Researcher: A phenylalanine at the start of a helix, flanked by an arginine and a glycine, marks this site on a winged helix-turn-helix transcriptional regulator from Pseudalkalibacillus caeni.

The target is: MEHIKLTLDVICGKWKWAILVTLYEETLRFGELKKRIPKIPHQSLIKQIKELEKDGLVHRQSYKAVPPEVEYSLTTYGRSVIGLLEEMAEWGYRHRNITREKISDFKKDQFSV

The starting 65-residue minibinder is: MSEREELKEELDEMYDYAEEKLGDLSNDILDDFALIYMDLDDGKDLKDIKKKMKKLRKKIDKAIN

Structure prediction before any mutation:
Amino acid sequence: MEHIKLTLDVICGKWKWAILVTLYEETLRFGELKKRIPKIPHQSLIKQIKELEKDGLVHRQSYKAVPPEVEYSLTTYGRSVIGLLEEMAEWGYRHRNITREKISDFKKDQFSV
Amino acid sequence: MSEREELKEELDEMYDYAEEKLGDLSNDILDDFALIYMDLDDGKDLKDIKKKMKKLRKKIDKAIN
């Protein structure tokens, strides 16, 4: 049970799941990543991508260009978390459908009365 | 308030101004902002940070005009 808390400490954040899922599909520059998650405030993206880098989930690649170009990608360790996120998304989908069924059943009862 | 905190506030104001005047910022401008914010957080030399901020401000002004 204590291990669940360790997992949450690493992946919990309002935007970390979106950053991870987006980078699973592509290696992106910061501006490209920001535009793929348009509602994320820029300081939140900076903070959370740095946390993901420090935790070993995201790799920051710097290219010698003028001006310097920086790209972000998932590490092998970071890619290992995607399966967990997929299961979390599946559970969330099932939970929403249960809520919709309860609303539908309530409406049916109103029509019967 | 530290000089680093003052520069961060100045950078926030510059970002808000750029969004107000330009709307959606180009990837190049977003990348420049991100690198300067990261340099501030990483404790990089303030003279170098100020130089990058001056260059970015000129780039924003050119894009507006």
């Amino acid at each position: 049970m204590e291990h669940i808390k360790l997992t949450l400490d690493v992946i919990c954040g309002k935007w970390k799941w979106a950053i991870l899922v987006t980078l699973y599909e592509e290696t992106l520059r910061f501006g490209e990543l920001k535009k793929r998650i348009p509602k994320i405030p820029h300081q939140s993206l900076i903070k959370q991508i740095k946390e993901l880098e420090k935790d070993g989930l995201v790799h920051r690649q710097s290219y010698k260009a003028v001006p310097p170009e920086v790209e972000y990608s998932l590490t092998t360790y970071g890619r290992s978390v995607i399966g967990l996120l997929e299961e979390m998304a599946e559970w969330g989908y099932r939970h929403r459908n249960i809520t919709r069924e309860k609303i539908s059943d309530f409406k049916k009862d109103q029509f019967s009365v | 308030m530290s000089e680093r905190e003052e520069l961060k506030e100045e950078l926030d104001e510059m970002y808000d101004y750029a969004e107000e005047k330009l709307g959606d910022l180009s990837n190049d401008i977003l990348d420049d902002f991100a690198l300067i914010y990261m340099d501030l957080d990483d404790g990089k030399d303030l003279k170098d940070i100020k130089k990058k901020m001056k260059k970015l401000r000129k780039k924003i002004d050119k894009a507006i005009n």

Modeller: All structures and outcomes here come from comparing computed predictions, and none is measured.

Researcher: What is the verdict on Y15F+A34K in the binder?

Modeller: Predicted detrimental. Y15 in helix 1 rests against target H42, and A34 in helix 2 against target F30. The candidate has no reliable pose. Lysine may crowd F30, but the replacements cannot be judged separately.

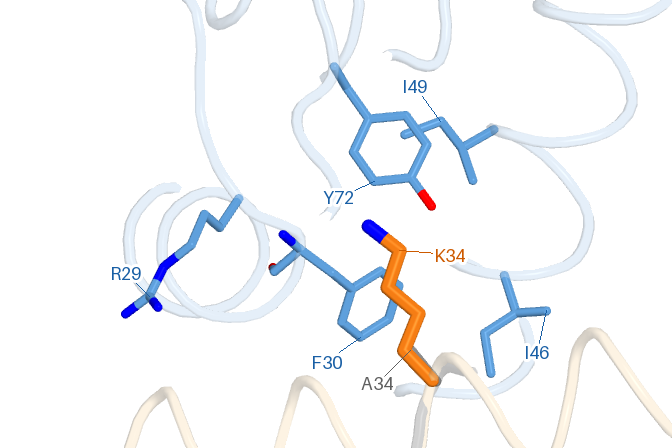
A34K laid onto the earlier pose near target F30 and I46, with the old side chain gray, the new orange and target residues blue. Throughout, dashed lines are the polar contacts of just the one model drawn; some don't hold up in repeat predictions, and the text doesn't count them.

Researcher: How does Y15T+N27D rank against the parent sequence?

Modeller: Below it, with no dependable pose predicted. Threonine removes the ring beside target H42. N27 touches target G31 and E32, so aspartate might be repelled by that glutamate.

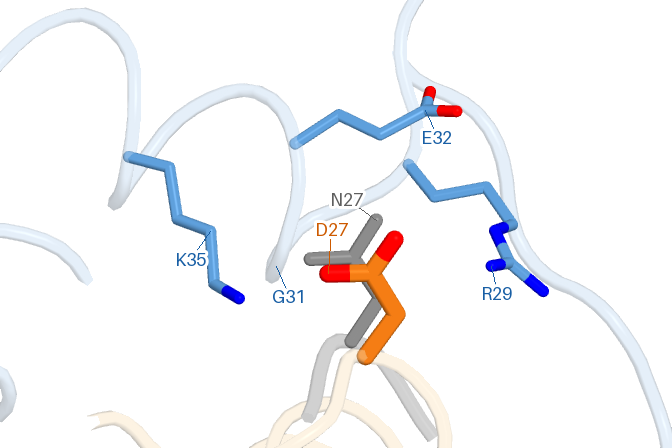
N27D laid onto the earlier pose near target G31, E32 and K35.

Researcher: Suppose D12E+Y15G is introduced. What happens to binding?

Modeller: It is expected to weaken, and the pose becomes uncertain. Glutamate lengthens the side chain that hydrogen-bonds to target Q43, while glycine removes the ring against H42 and may loosen helix 1.

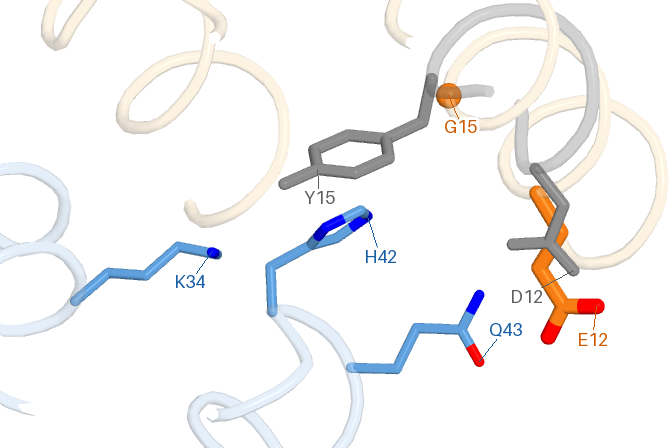
D12E+Y15G with target K34, H42 and Q43.

Researcher: Y37Q+K55R: good idea or bad?

Modeller: Good: predicted binding improves greatly, and this becomes the parent sequence. In helix 2, Y37 hydrogen-bonds to target H42 and touches H42, Q43 and I46. Q37 keeps I46 and bonds to Q43, which loses its bond to binder K8. A slimmer polar residue may fit better. Position 55 has no lasting contact either way, but neither replacement is isolated.

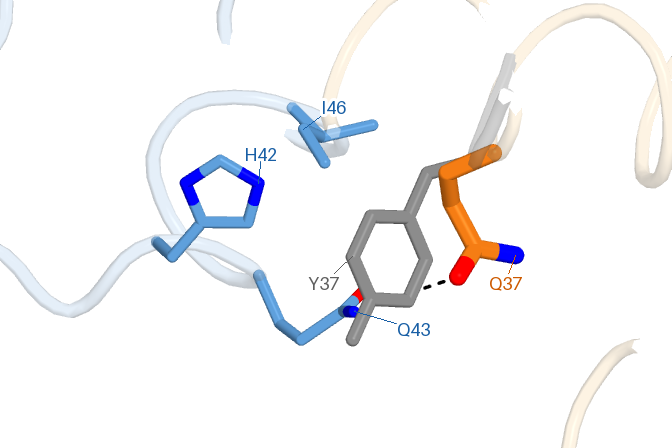
Y37Q with target H42, Q43 and I46.

Researcher: Is N27Y beneficial, detrimental or neutral?

Modeller: Detrimental, as modelled. N27 lies against target G31, E32 and K35 and hydrogen-bonds to K35. Tyrosine loses that bond and the G31 contact, suggesting it is too bulky to sit as close.

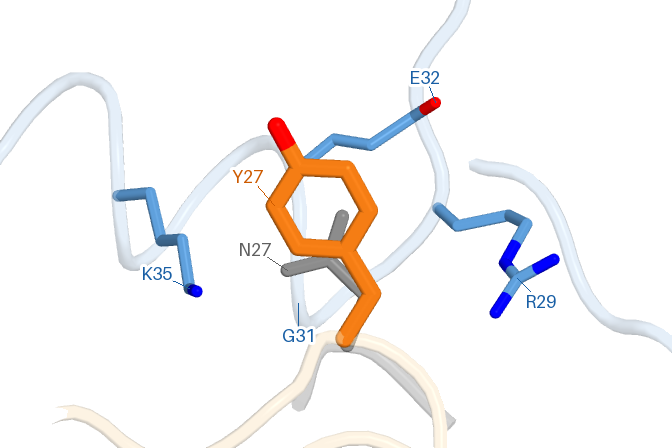
N27Y with target G31, E32 and K35.

Researcher: Is K52R expected to increase affinity?

Modeller: Yes, an increase is expected, and it is carried forward. Neither residue steadily touches the target from helix 3. Binder M38 gains contact with target F30, but the link is unclear.

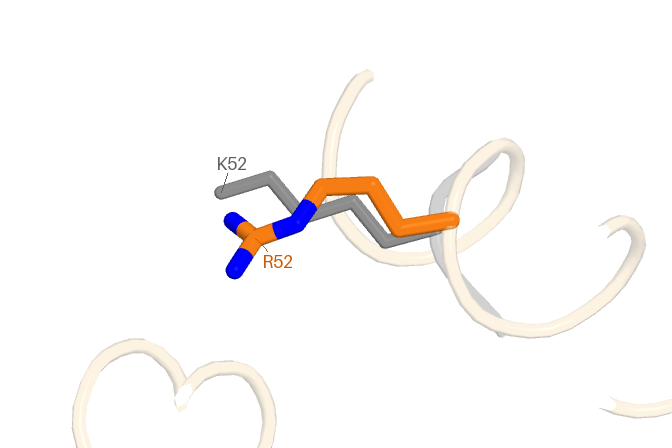
K52R, with no target residue near enough to draw.

Researcher: Your verdict on N27D+M38N?

Modeller: Strongly detrimental in the prediction, without a trustworthy pose. M38 covers target F30, I46 and K50, a largely greasy surface that short, polar asparagine probably suits poorly. Aspartate near target E32 may add to the cost.

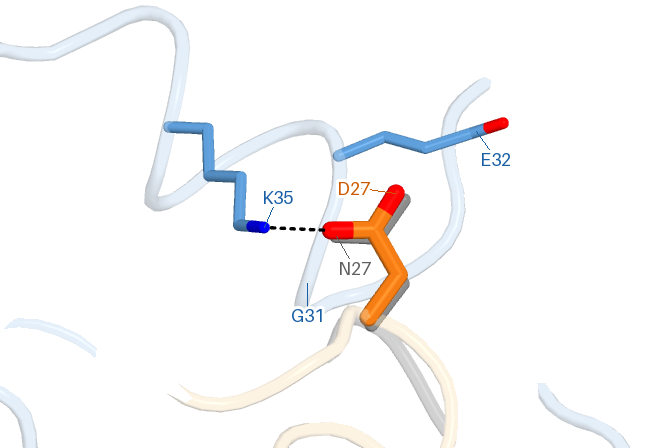
N27D with target G31, E32 and K35.

Researcher: Where does M38F rank?

Modeller: Below the parent sequence in predicted binding. The ring keeps target I46 and K50 and reaches I49 and Y72, but leaves F30. Binder D28 and D31 lose their salt bridges to target R29, and A34 loses target I46. Accommodating the ring may shift helix 2.

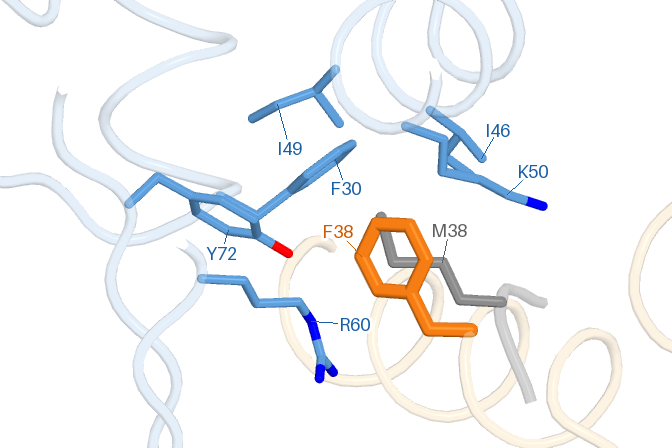
M38F with target F30, I46, I49, K50 and Y72.

Researcher: What would L35N+D42Q do to binding?

Modeller: Weaken it, the prediction suggests. N35 keeps leucine's contact with target V70 and adds a hydrogen bond to the P68 backbone, while binder R52 also reaches P68. But neutral Q42 gives up the salt bridge to target K50. The binder also loses links from D28, A34 and Q37 to target R29, I46 and Q43 respectively, and these losses may outweigh the gains.

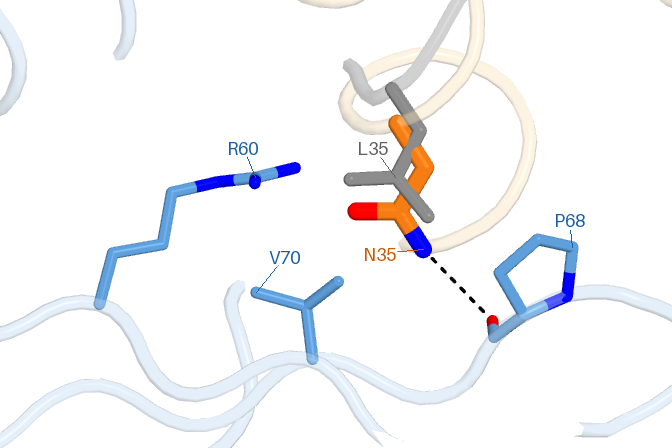
L35N with target R60, P68 and V70.

Researcher: Is Y15W+N27Y a good idea?

Modeller: No, predicted binding drops sharply. W15 keeps target H42 and adds I46, while Y27 retains asparagine's neighbours. Binder D28 loses its salt bridge to target R29, but the contacts hardly explain so large a drop.

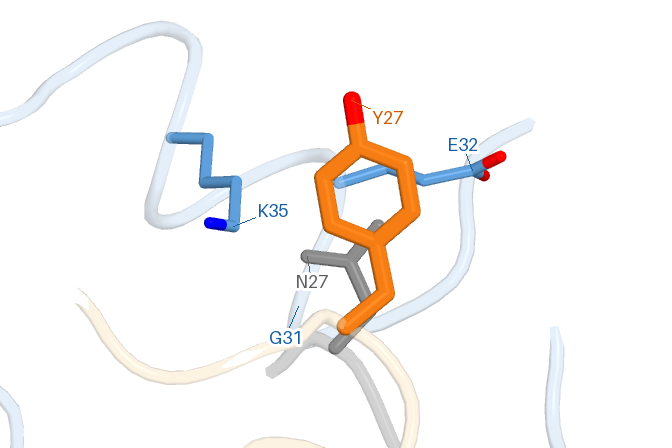
N27Y with target G31, E32 and K35.

Researcher: Choose a label for Y15Q+L30Q.

Modeller: Strongly detrimental, as computed. Q15 only grazes target H42. Q30 trades leucine's packing against target G31, K34 and K35 for a hydrogen bond to H42. Binder L25 loses its backbone bond to target K35, and M38 its contact with K50. One new bond probably cannot replace leucine's fit against the lysines' hydrocarbon stems.

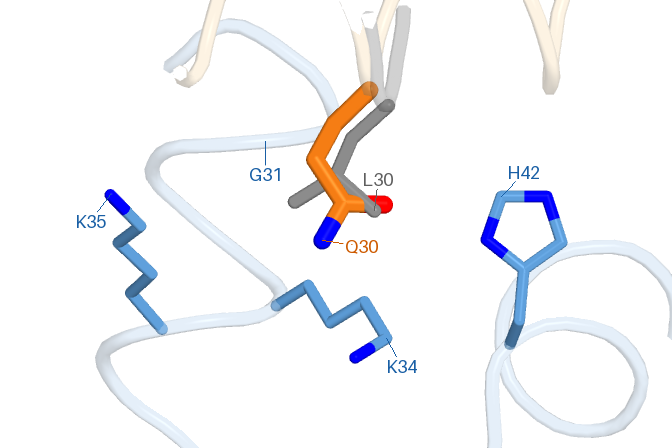
L30Q with target G31, K34, K35 and H42.

Researcher: Should D12K raise affinity?

Modeller: No, a decrease is expected. D12 only brushes target Q43, and lysine finds no stable partner, so the contacts explain little.

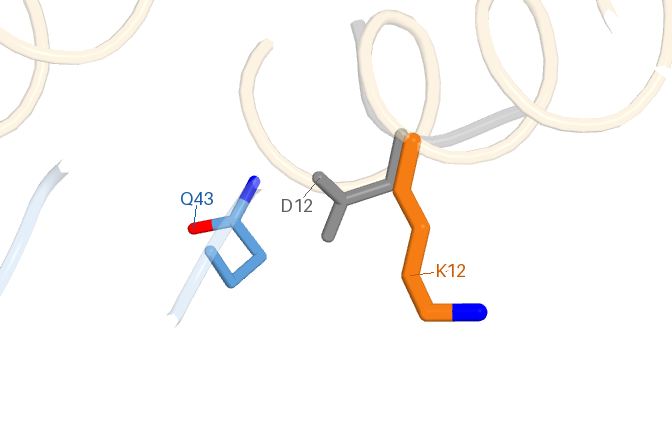
D12K with target Q43.

Researcher: And the verdict on L35N+M38F?

Modeller: Predicted beneficial, and both join the parent sequence. N35 keeps target V70 and bonds to the P68 backbone. F38 leaves target F30, keeps I46 and K50, and adds I49 and R60. Binder D41 now meets K50, although the D42 and D28 salt bridges and A34's contact with I46 disappear. Since M38F alone does worse, N35 helps in this pairing, perhaps by anchoring the target loop beside the ring.

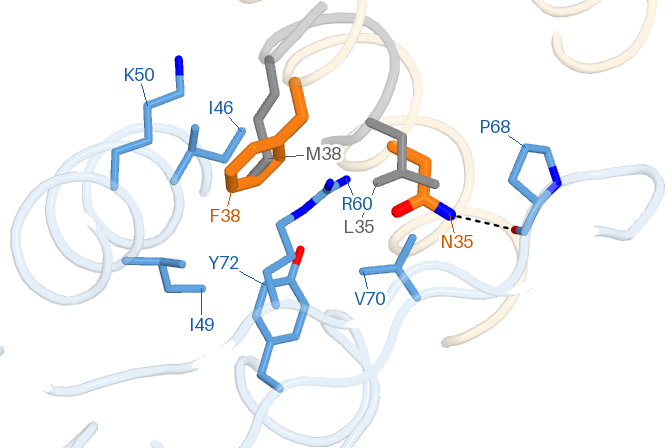
L35N+M38F with target I46, I49, K50, R60, P68 and V70.

Researcher: How does D12K+E20R compare with that parent sequence?

Modeller: About level in the prediction, so it is not kept. D12 now hydrogen-bonds to target Q43, whereas K12 scarcely reaches it, and binder Q37 loses its bond there too. Position 20 has no steady partner with either charge.

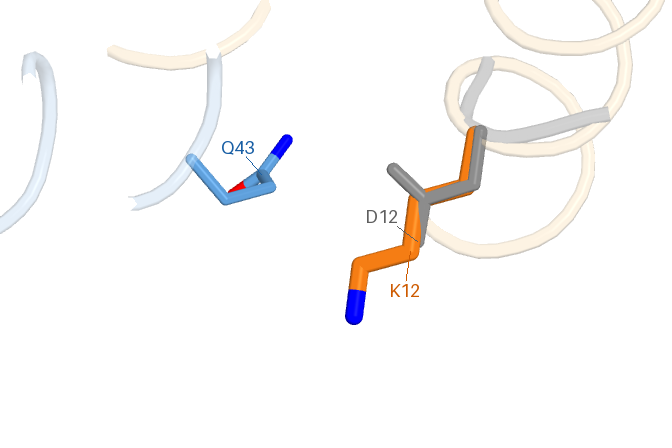
D12K with target Q43.

Researcher: Suppose K8E+R52K goes in?

Modeller: Binding is predicted to weaken. Neither residue at 8 holds the target, while K52 loses arginine's contact with target P68. Binder D31 and F38 lose packing against target R29 and I49 respectively, though N35 gains a bond to R60. This fits the earlier preference for R52, but K8E may contribute.

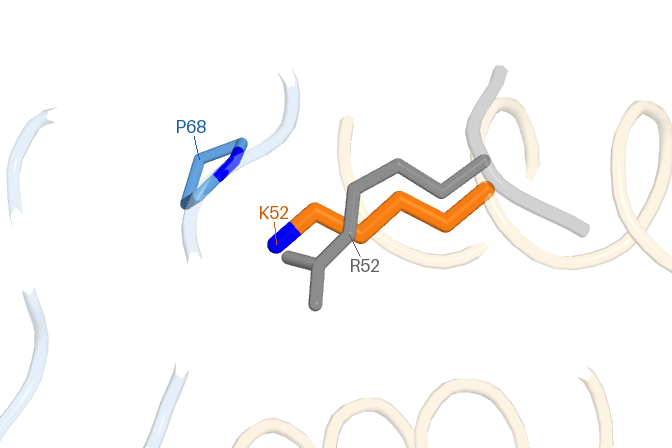
R52K with target P68.

Researcher: E9M+D12K: good or bad for binding?

Modeller: Neither: computed binding holds roughly steady, and the parent sequence stays. Position 9 has no lasting contact before or after, and target Q43 again loses its bonds to binder positions 12 and 37.

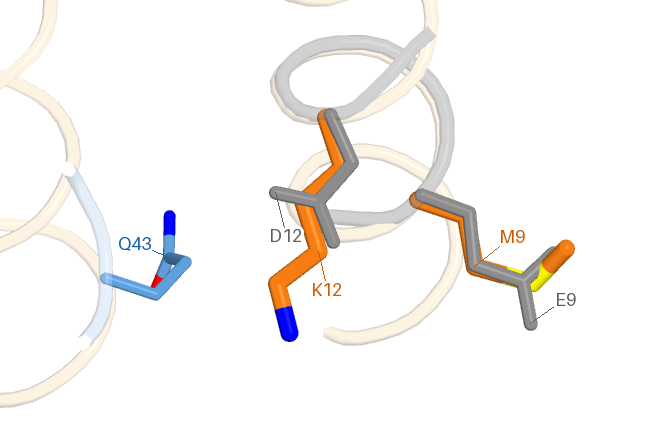
E9M+D12K with target Q43.

Researcher: Is D12K alone expected to increase affinity in this parent sequence?

Modeller: No, little change is expected, and it is not kept. Both hydrogen bonds to target Q43 vanish, so they seem dispensable here. The same replacement hurts the earlier parent sequence, a difference the contacts do not explain.

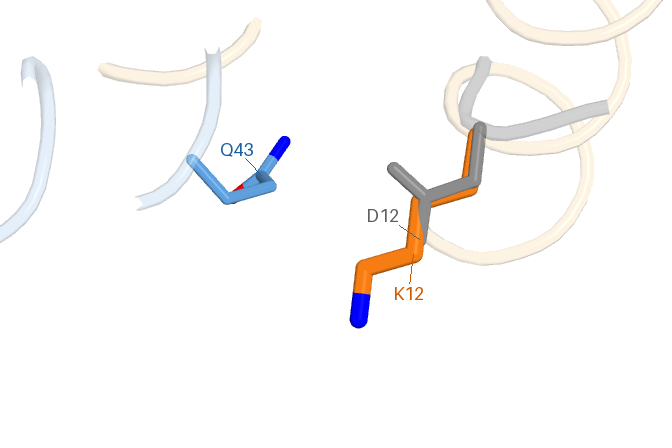
D12K with target Q43.

Researcher: Which design ranks best overall?

Modeller: The one carrying L35N+Y37Q+M38F+K52R+K55R, predicted to bind far better than the start, with a confidently modelled interface: MSEREELKEELDEMYDYAEEKLGDLSNDILDDFANIQFDLDDGKDLKDIKKRMKRLRKKIDKAIN

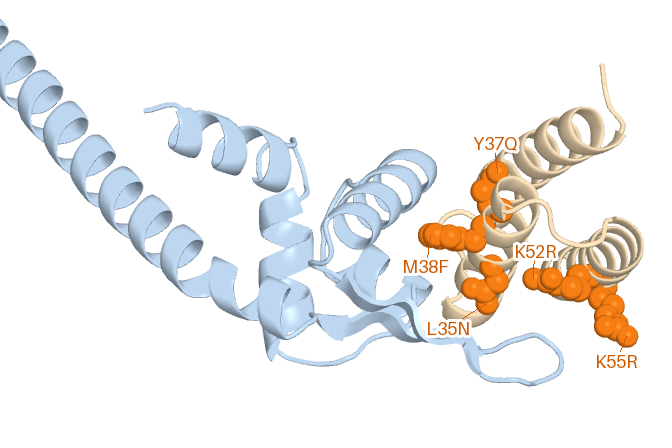
The final complex, with the target pale blue, the binder pale orange and side chains that differ from the start as orange spheres.

Researcher: What does this target want from a binder?

Modeller: The predictions favor an interface carried by helix 2, with hydrophobic L30 against target K34 and K35, small A34 against F30, and F38 against I46 and I49, provided N35 is there to bond to the P68 backbone. Around these, they favor compact N27 beside target G31 and E32, Q37 over tyrosine (seen only together with K55R), Y15 against target H42, and R52 near target P68. Acidic D31 and D41 pair with target R29 and K50, though neither is varied.

They disfavor tyrosine at 27 and phenylalanine at 38 alone. Candidates that replace Y15 or introduce D27, Q30, K34, N38 or Q42 also rank lower, though always with two replacements, so the blame is uncertain.